# Mutating a minibinder against 1,4-dihydroxy-2-naphthoyl-CoA hydrolase

The surface this binder covered on its target, 1,4-dihydroxy-2-naphthoyl-CoA hydrolase from Andreprevotia, was assembled from separate stretches of chain: the N-terminal segment, an acidic loop, the end of a helix, and a strand running into a turn.

The target sequence was: MSIWYRNYAVADLDKLCADTAVSYLDIRFAELGEDFVSASMPVDARTVQPMRVLHGGASCLLAETLGSVASNLVINPDAFYAVGAEINASHLRPATRGRVTGIARPIRLGSSQHVWDIRIENEAGGLVCIARLTNVVRRRRDSVERD

The 75-residue minibinder began as: DDPGMSDEEFQLHRAGREYLRAIGDDSPASKRVLEILERRKKARIAIQDGKDVKKARKEVKKQVKKLRKFFGLDQ

Co-folded model of the target and the binder:
Amino acid sequence: MSIWYRNYAVADLDKLCADTAVSYLDIRFAELGEDFVSASMPVDARTVQPMRVLHGGASCLLAETLGSVASNLVINPDAFYAVGAEINASHLRPATRGRVTGIARPIRLGSSQHVWDIRIENEAGGLVCIARLTNVVRRRRDSVERD
Amino acid sequence: DDPGMSDEEFQLHRAGREYLRAIGDDSPASKRVLEILERRKKARIAIQDGKDVKKARKEVKKQVKKLRKFFGLDQ
Repeated sequence: MSIWYRNYAVADLDKLCADTAVSYLDIRFAELGEDFVSASMPVDARTVQPMRVLHGGASCLLAETLGSVASNLVINPDAFYAVGAEINASHLRPATRGRVTGIARPIRLGSSQHVWDIRIENEAGGLVCIARLTNVVRRRRDSVERD
Repeated sequence: DDPGMSDEEFQLHRAGREYLRAIGDDSPASKRVLEILERRKKARIAIQDGKDVKKARKEVKKQVKKLRKFFGLDQ
């Protein structure tokens, strides 16, 4: 039994991120499981820092993307929205080529707070980064009612 | 007040999913856990949709109690 609000397909996620920072860094969603979502990101001129290793900030952007998308898949998008409140990360291994893959799994799915565990690995399965993202979930207010 | 999912409810639901992955077969116990998880999810969706919320919250509490009992945590 999945944690998602609807029966989403992974292909829908790339379309959702078109013409954003996500697509410009060539982040591609790979799998949507019952309780996780994964995406890959290149290690190249778009994502490396001056020493030509994957920028820790790029890893954080991947982690933020995964957890933010995941929260929005859990909630009813007509009634709620999720926004990032805090991210922390530990950068454990350099990455210099190919793609890294991140996977987000839930730590807590409250009505007003979601906490995600994100792990990012290189192509050999080596752990590049671990991150935790806290999102705040808020009720939408229909501004049309005030017109 | 935030009437959302308690930490206990989240952990019990996760334990239920892990149980189904580990056991995997059509045992009477697995079918009972699956039904509990399905009814809870339907109720949580109804709460998010604002549909029959009072009834849906009662249904969530009922299913959490069943799952607590299934894992021997009701004492």

On the binder's first helix, Phe10 lay against the target strand from Pro106 to Leu109, while Arg17 and Arg21 formed salt bridges with target Asp35. On its second helix, Glu38, Lys41 and Ile45 met the target's N-terminal segment, and Gln48 and Asp49 supplied hydrogen bonds around target Tyr5 and Asn76. Every structure and every change in binding described here was computed, and none was measured.

1. The first candidate, G4L/F10W/I45F, was far less likely to bind than the starting design, by the model. Binder Gly4 had grazed target Ser111, Phe10 had covered the strand, and Ile45 had rested on target Tyr5. With all three enlarged, the binder could not be placed reliably. Crowding was plausible, but no single mutation could be blamed.

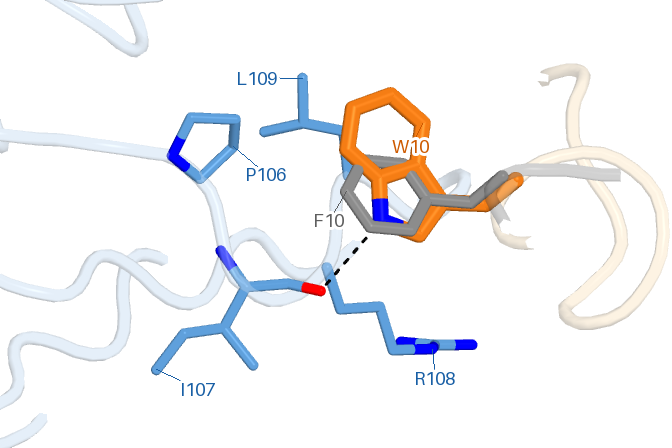
F10W is shown beside target Pro106 to Leu109, with the old side chain gray, the new one orange and the target's residues blue. Each close-up shows one of several predicted models, with close polar atoms joined by dashes; some don't hold up in repeat predictions, and the text doesn't count them.

2. For D2Y/M5A/R21Y, the predicted effect was strongly negative. Binder Asp2 and Met5 had sat along target Leu109 to Ser111, and the new arrangement was uncertain. Tyrosine lacks the charge with which binder Arg21 had paired with target Asp35, which may have been part of the cost.

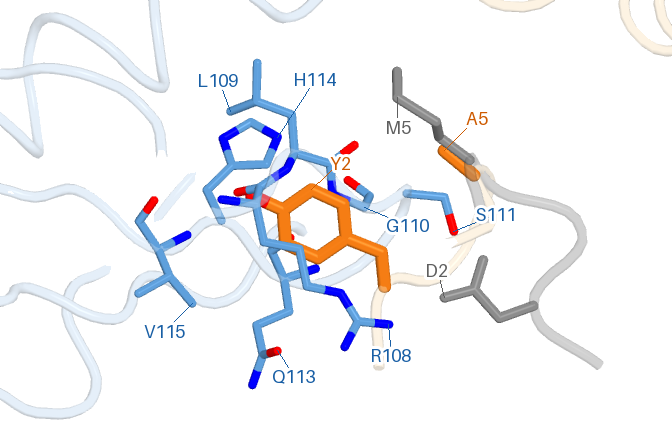
D2Y/M5A is laid onto the earlier design's pose, near target Leu109, Gly110 and Ser111.

3. E35D left predicted binding essentially unchanged. This second-helix position made no lasting contact with the target as either acid, so shortening it presumably mattered little. Binder Met5 settled against target Leu109 elsewhere, but the starting design remained the best design so far.

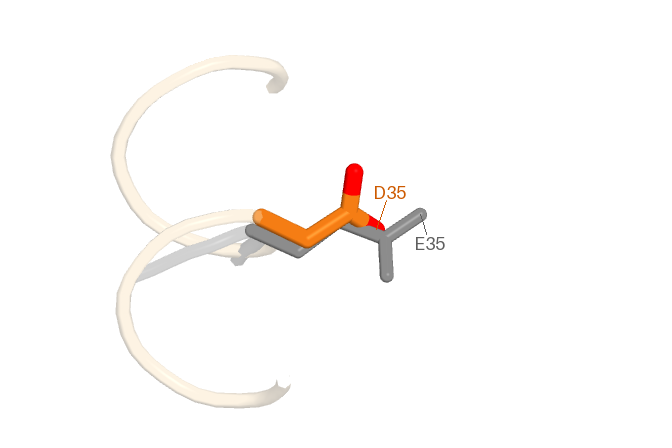
E35D is shown with no target residue near enough to draw.

4. R17L/Q48I was computed to be highly unfavorable. Binder Arg17 had paired with target Asp35, and binder Gln48 had hydrogen-bonded to the backbone of target Val74 and Asn76. Hydrocarbon side chains can do neither job, a likely explanation, although no dependable structure emerged to support it.

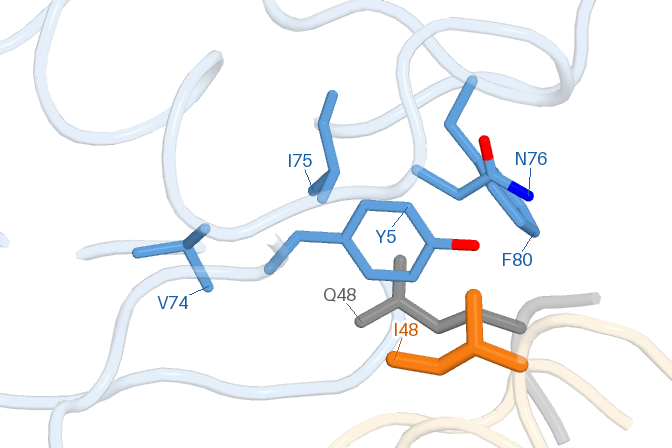
Q48I is shown among target Tyr5, Val74, Ile75 and Asn76.

5. With P3H/R21Y, the model found binding much less likely. Binder Pro3 had only brushed target Ser111, and the new contacts could not be resolved. This candidate again removed binder Arg21's charge from beside target Asp35, but it also gave up a proline's rigidity, so the cause remained ambiguous.

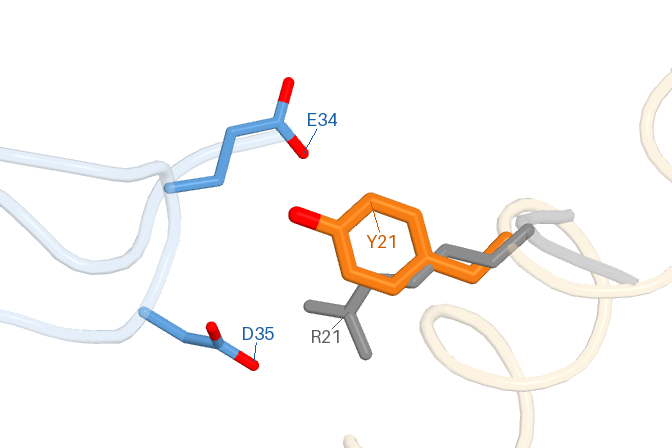
R21Y is laid onto the earlier design's pose, beside target Glu34 and Asp35.

6. I45F, now on its own, had a negative predicted effect. The binder's isoleucine had nestled against target Tyr5, whereas phenylalanine gave no trustworthy placement. Aromatic rings can pack well together, but they need room and a suitable angle, which this site may not have offered.

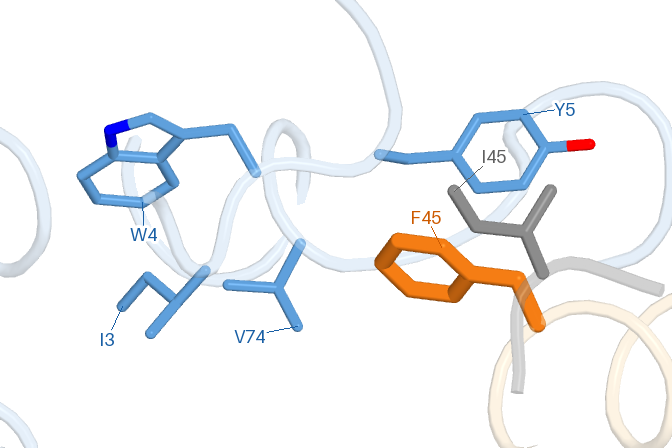
I45F is shown with target Ile3, Trp4, Tyr5 and Val74.

7. R40L was computed to be favorable and became the best design so far. Neither side chain at this second-helix position touched the target consistently. Elsewhere, binder Pro3 gained contact with target Phe80 and Ser111, and binder Arg17 with target Ile3, while binder Lys41 lost its hydrogen bond to the backbone of target Ser2. The benefit seemed indirect, perhaps a shift in how the helices sat.

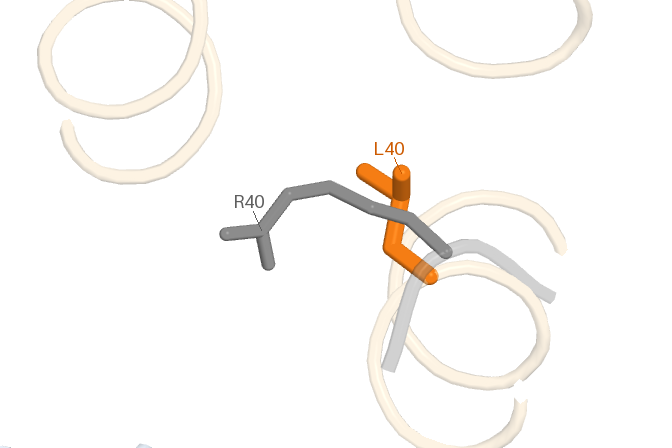
R40L is shown with no target residue within drawing range.

8. Adding D49F made that design less likely to bind, by the model. Binder Asp49 had hydrogen-bonded to target Tyr5 and Asn76; the phenylalanine instead lay against target Asn7, with the binder in a different orientation. The new packing apparently did not repay the lost polar bonds.

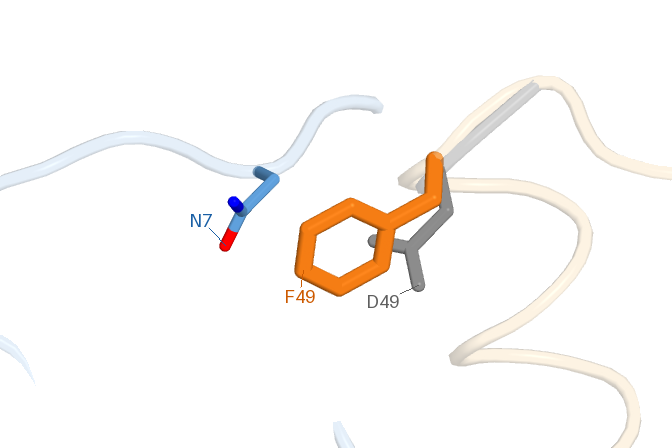
D49F is shown near target Asn7, with the old binder laid onto the new pose.

9. The predicted effect of D2F was large and negative. In the best design so far, binder Asp2 both touched and hydrogen-bonded to target Ser111. Phenylalanine offered bulk without a polar group, and the model no longer settled on a clear complex.

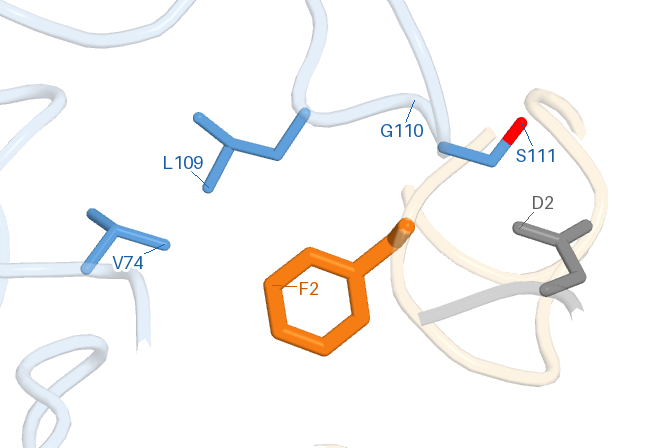
D2F is laid onto the earlier design's pose, near target Leu109, Gly110 and Ser111.

10. D2W was computed to be very unfavorable as well. The contact with target Ser111 again gave way to an uncertain placement. Tryptophan can donate a hydrogen bond, yet it too fared badly, suggesting that a large ring did not suit this turn of the target.

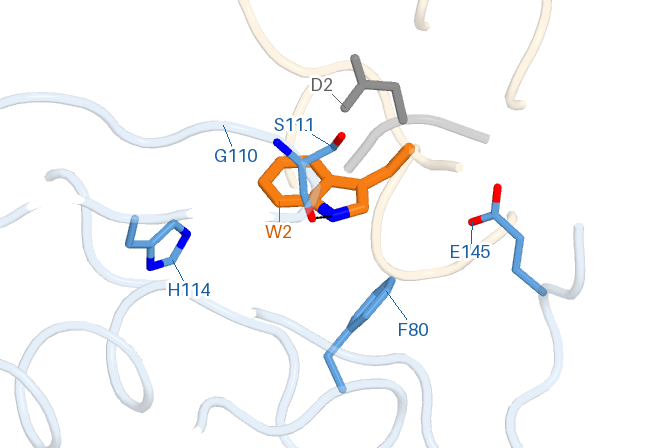
D2W is shown with target Phe80, Gly110, Ser111 and His114.

11. H13S/D25T/E38K had a positive predicted effect, and all three mutations were carried forward with R40L. Binder position 13 lost a glancing touch on target Ile3, as Arg17 also left that residue, and loop position 25 stayed out of steady contact. Binder Lys38 leaned on target Met1 as glutamate had, plausibly through the hydrocarbon stem both possess. These contacts did not explain the gain.

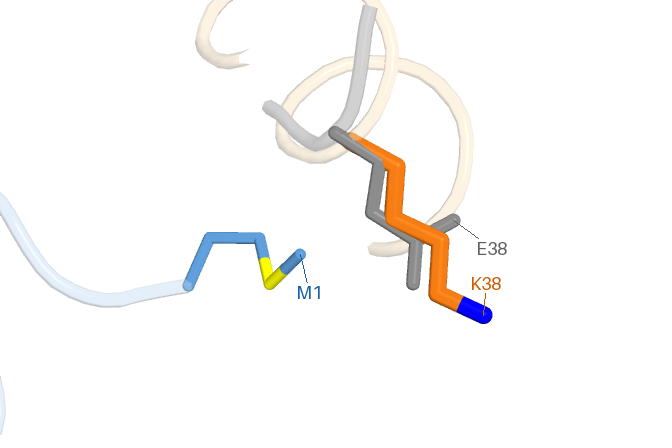
E38K is shown beside target Met1.

12. By the model, P3V/F10I/K41D was much less likely to bind. Binder Pro3 had touched target Phe80 and Ser111, and the binder's Phe10 ring had spread across the strand. Binder Lys41 had reached along target Met1 to hydrogen-bond with Ser2 and the Trp4 backbone, a role that a short acid would struggle to fill. No reliable complex emerged, and any of the three could have contributed.

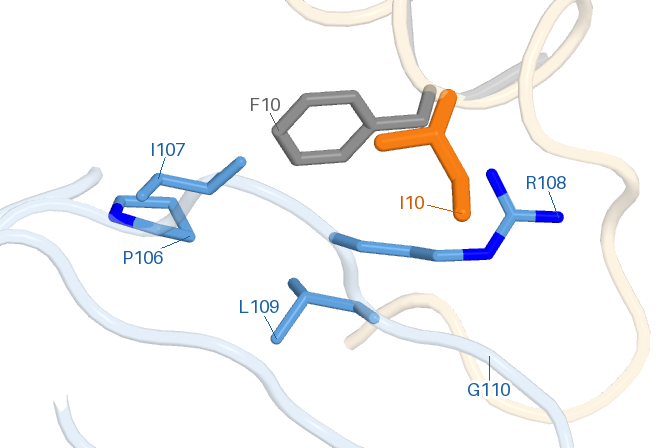
F10I is laid onto the earlier design's pose, against target Pro106 to Gly110.

13. D1F/G4S/Q48F came out as strongly unfavorable in the computation, with its contacts undetermined. Binder Asp1 had formed a salt bridge with target Arg139, binder Gly4 had skimmed the turn, and binder Gln48 had bonded to the backbone of target Val74 and Asn76. Both phenylalanines removed working polar groups, a probable source of the loss.

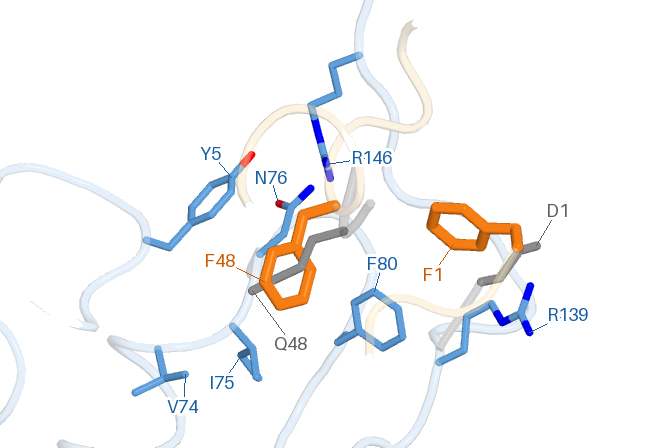
Q48F and D1F are shown with target Val74, Ile75, Asn76 and Arg139.

14. R17G/K38V/D49G had a sharply negative predicted effect and no convincing placement. The original binder side chains had engaged target Asp35, Met1, and the Tyr5 and Asn76 pair, respectively. Glycine removes a side chain and also tends to loosen a helix, so both contacts and fold may have suffered.

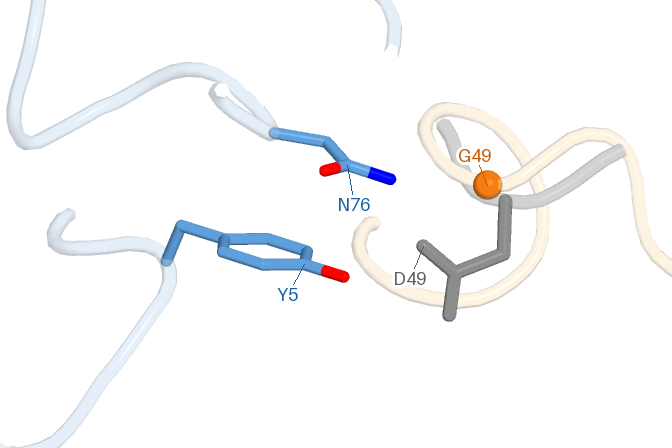
D49G is laid onto the earlier design's pose, by target Tyr5 and Asn76.

15. L37F made binding less likely, according to the model. The ring kept leucine's contact with target Met1, and the binder gained hydrogen bonds to target Ser111 and the Ser2 backbone, plus packing on Tyr5. However, binder Lys38 lost touch with target Met1, perhaps displaced by its larger neighbor. Added contacts did not guarantee a better prediction.

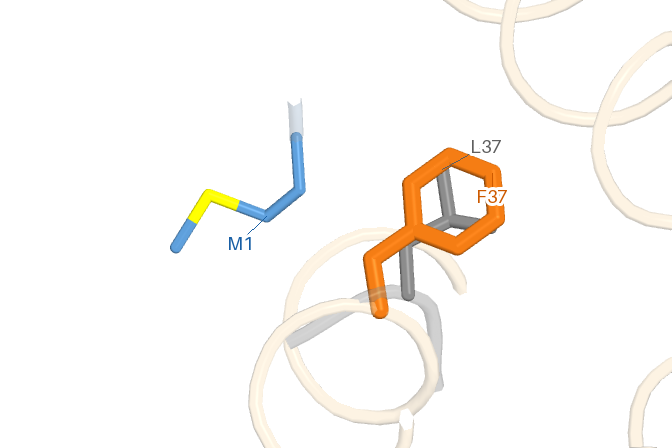
L37F is shown next to target Met1.

16. D2S/I23K was more likely to bind, by the model, and both mutations joined the best design so far. Binder Ser2 stayed against target Ser111, consistent with a preference for small polar residues there. Position 23, on the binder's first helix, had no steady target contact before or after. Neither mutation was tried alone, so the credit could not be assigned.

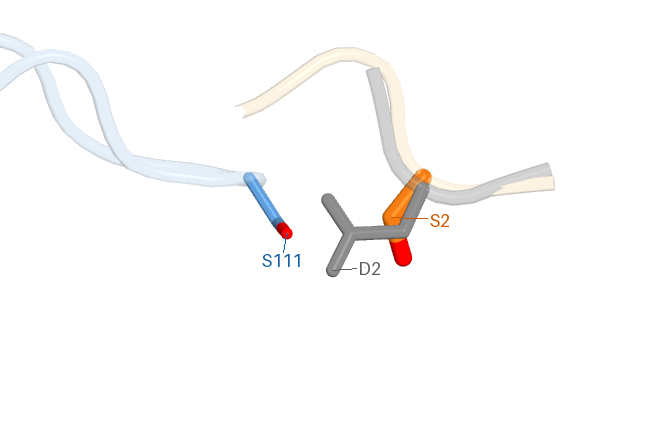
D2S is shown beside target Ser111.

17. For G4I/F10W/R57K, the computed result was very unfavorable, and the binding geometry was unclear. Binder Arg57, on the third helix, had made no lasting target contact, whereas Gly4 and Phe10 had faced the target's turn and strand. As in the first candidate, enlarging both may have crowded that surface.

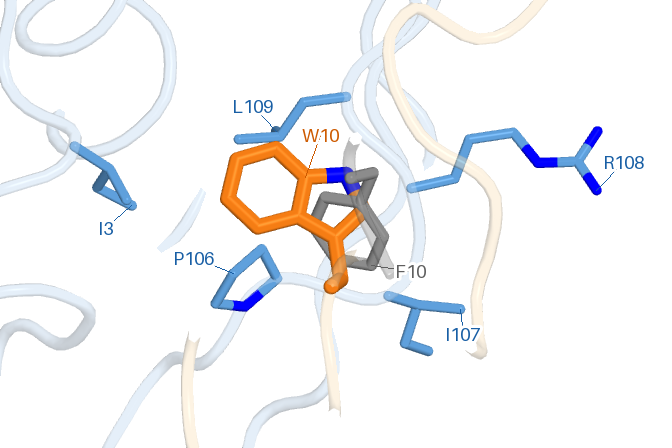
F10W is shown with target Ile3 and Pro106 to Leu109.

18. L37P was predicted to have a large negative effect. Binder Leu37 now only grazed target Met1, yet replacing it left no credible complex. Proline lacks the backbone hydrogen that a helix needs, so disruption of the second helix was a likelier cause than the lost contact.

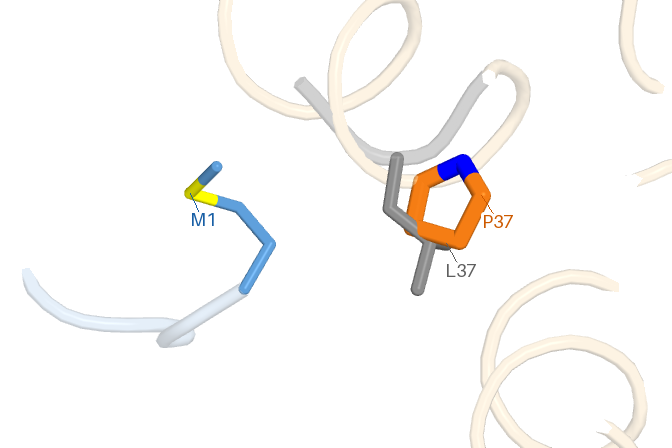
L37P is shown near target Met1.

The best design overall was candidate 16, carrying D2S/H13S/I23K/D25T/E38K/R40L. By the model, it was far more likely to bind than the starting design, and its interface was predicted with confidence.

Its sequence was: DSPGMSDEEFQLSRAGREYLRAKGTDSPASKRVLEILKRLKKARIAIQDGKDVKKARKEVKKQVKKLRKFFGLDQ

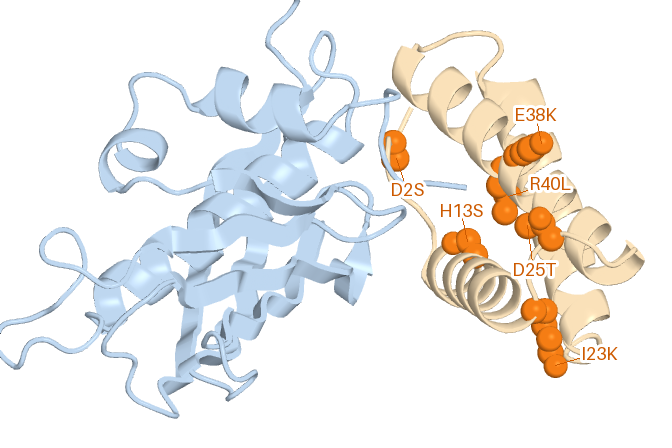
The whole final complex is shown with the target pale blue, the binder pale orange and the side chains that differ from the start as orange spheres.

On the binder's first helix, the predictions favored keeping phenylalanine at position 10 against target Pro106 to Leu109, and arginines at 17 and 21 facing target Asp35, although these were only changed alongside other mutations. Binder Asp7 added a salt bridge to target Arg108 in the final complex. In the binder's N-terminal loop, they favored a small polar residue at position 2, with Pro3 against target Phe80, Gly4 left small, and the Met5 backbone bonded to that of target Leu109.

On the binder's second helix, the favored pattern was long side chains at 38 and 41 along target Met1, with the lysine at 41 also donating hydrogen bonds, then isoleucine at 45 against target Tyr5, and hydrogen-bonding glutamine and aspartate at 48 and 49 around target Asn76. The predictions went against aromatic rings at binder positions 2, 37, 45 and 49, proline within the helix, and combinations that stripped away salt bridges or hydrogen bonds. They favored preserving the central contacts while adjusting residues at the rim of the interface or outside it.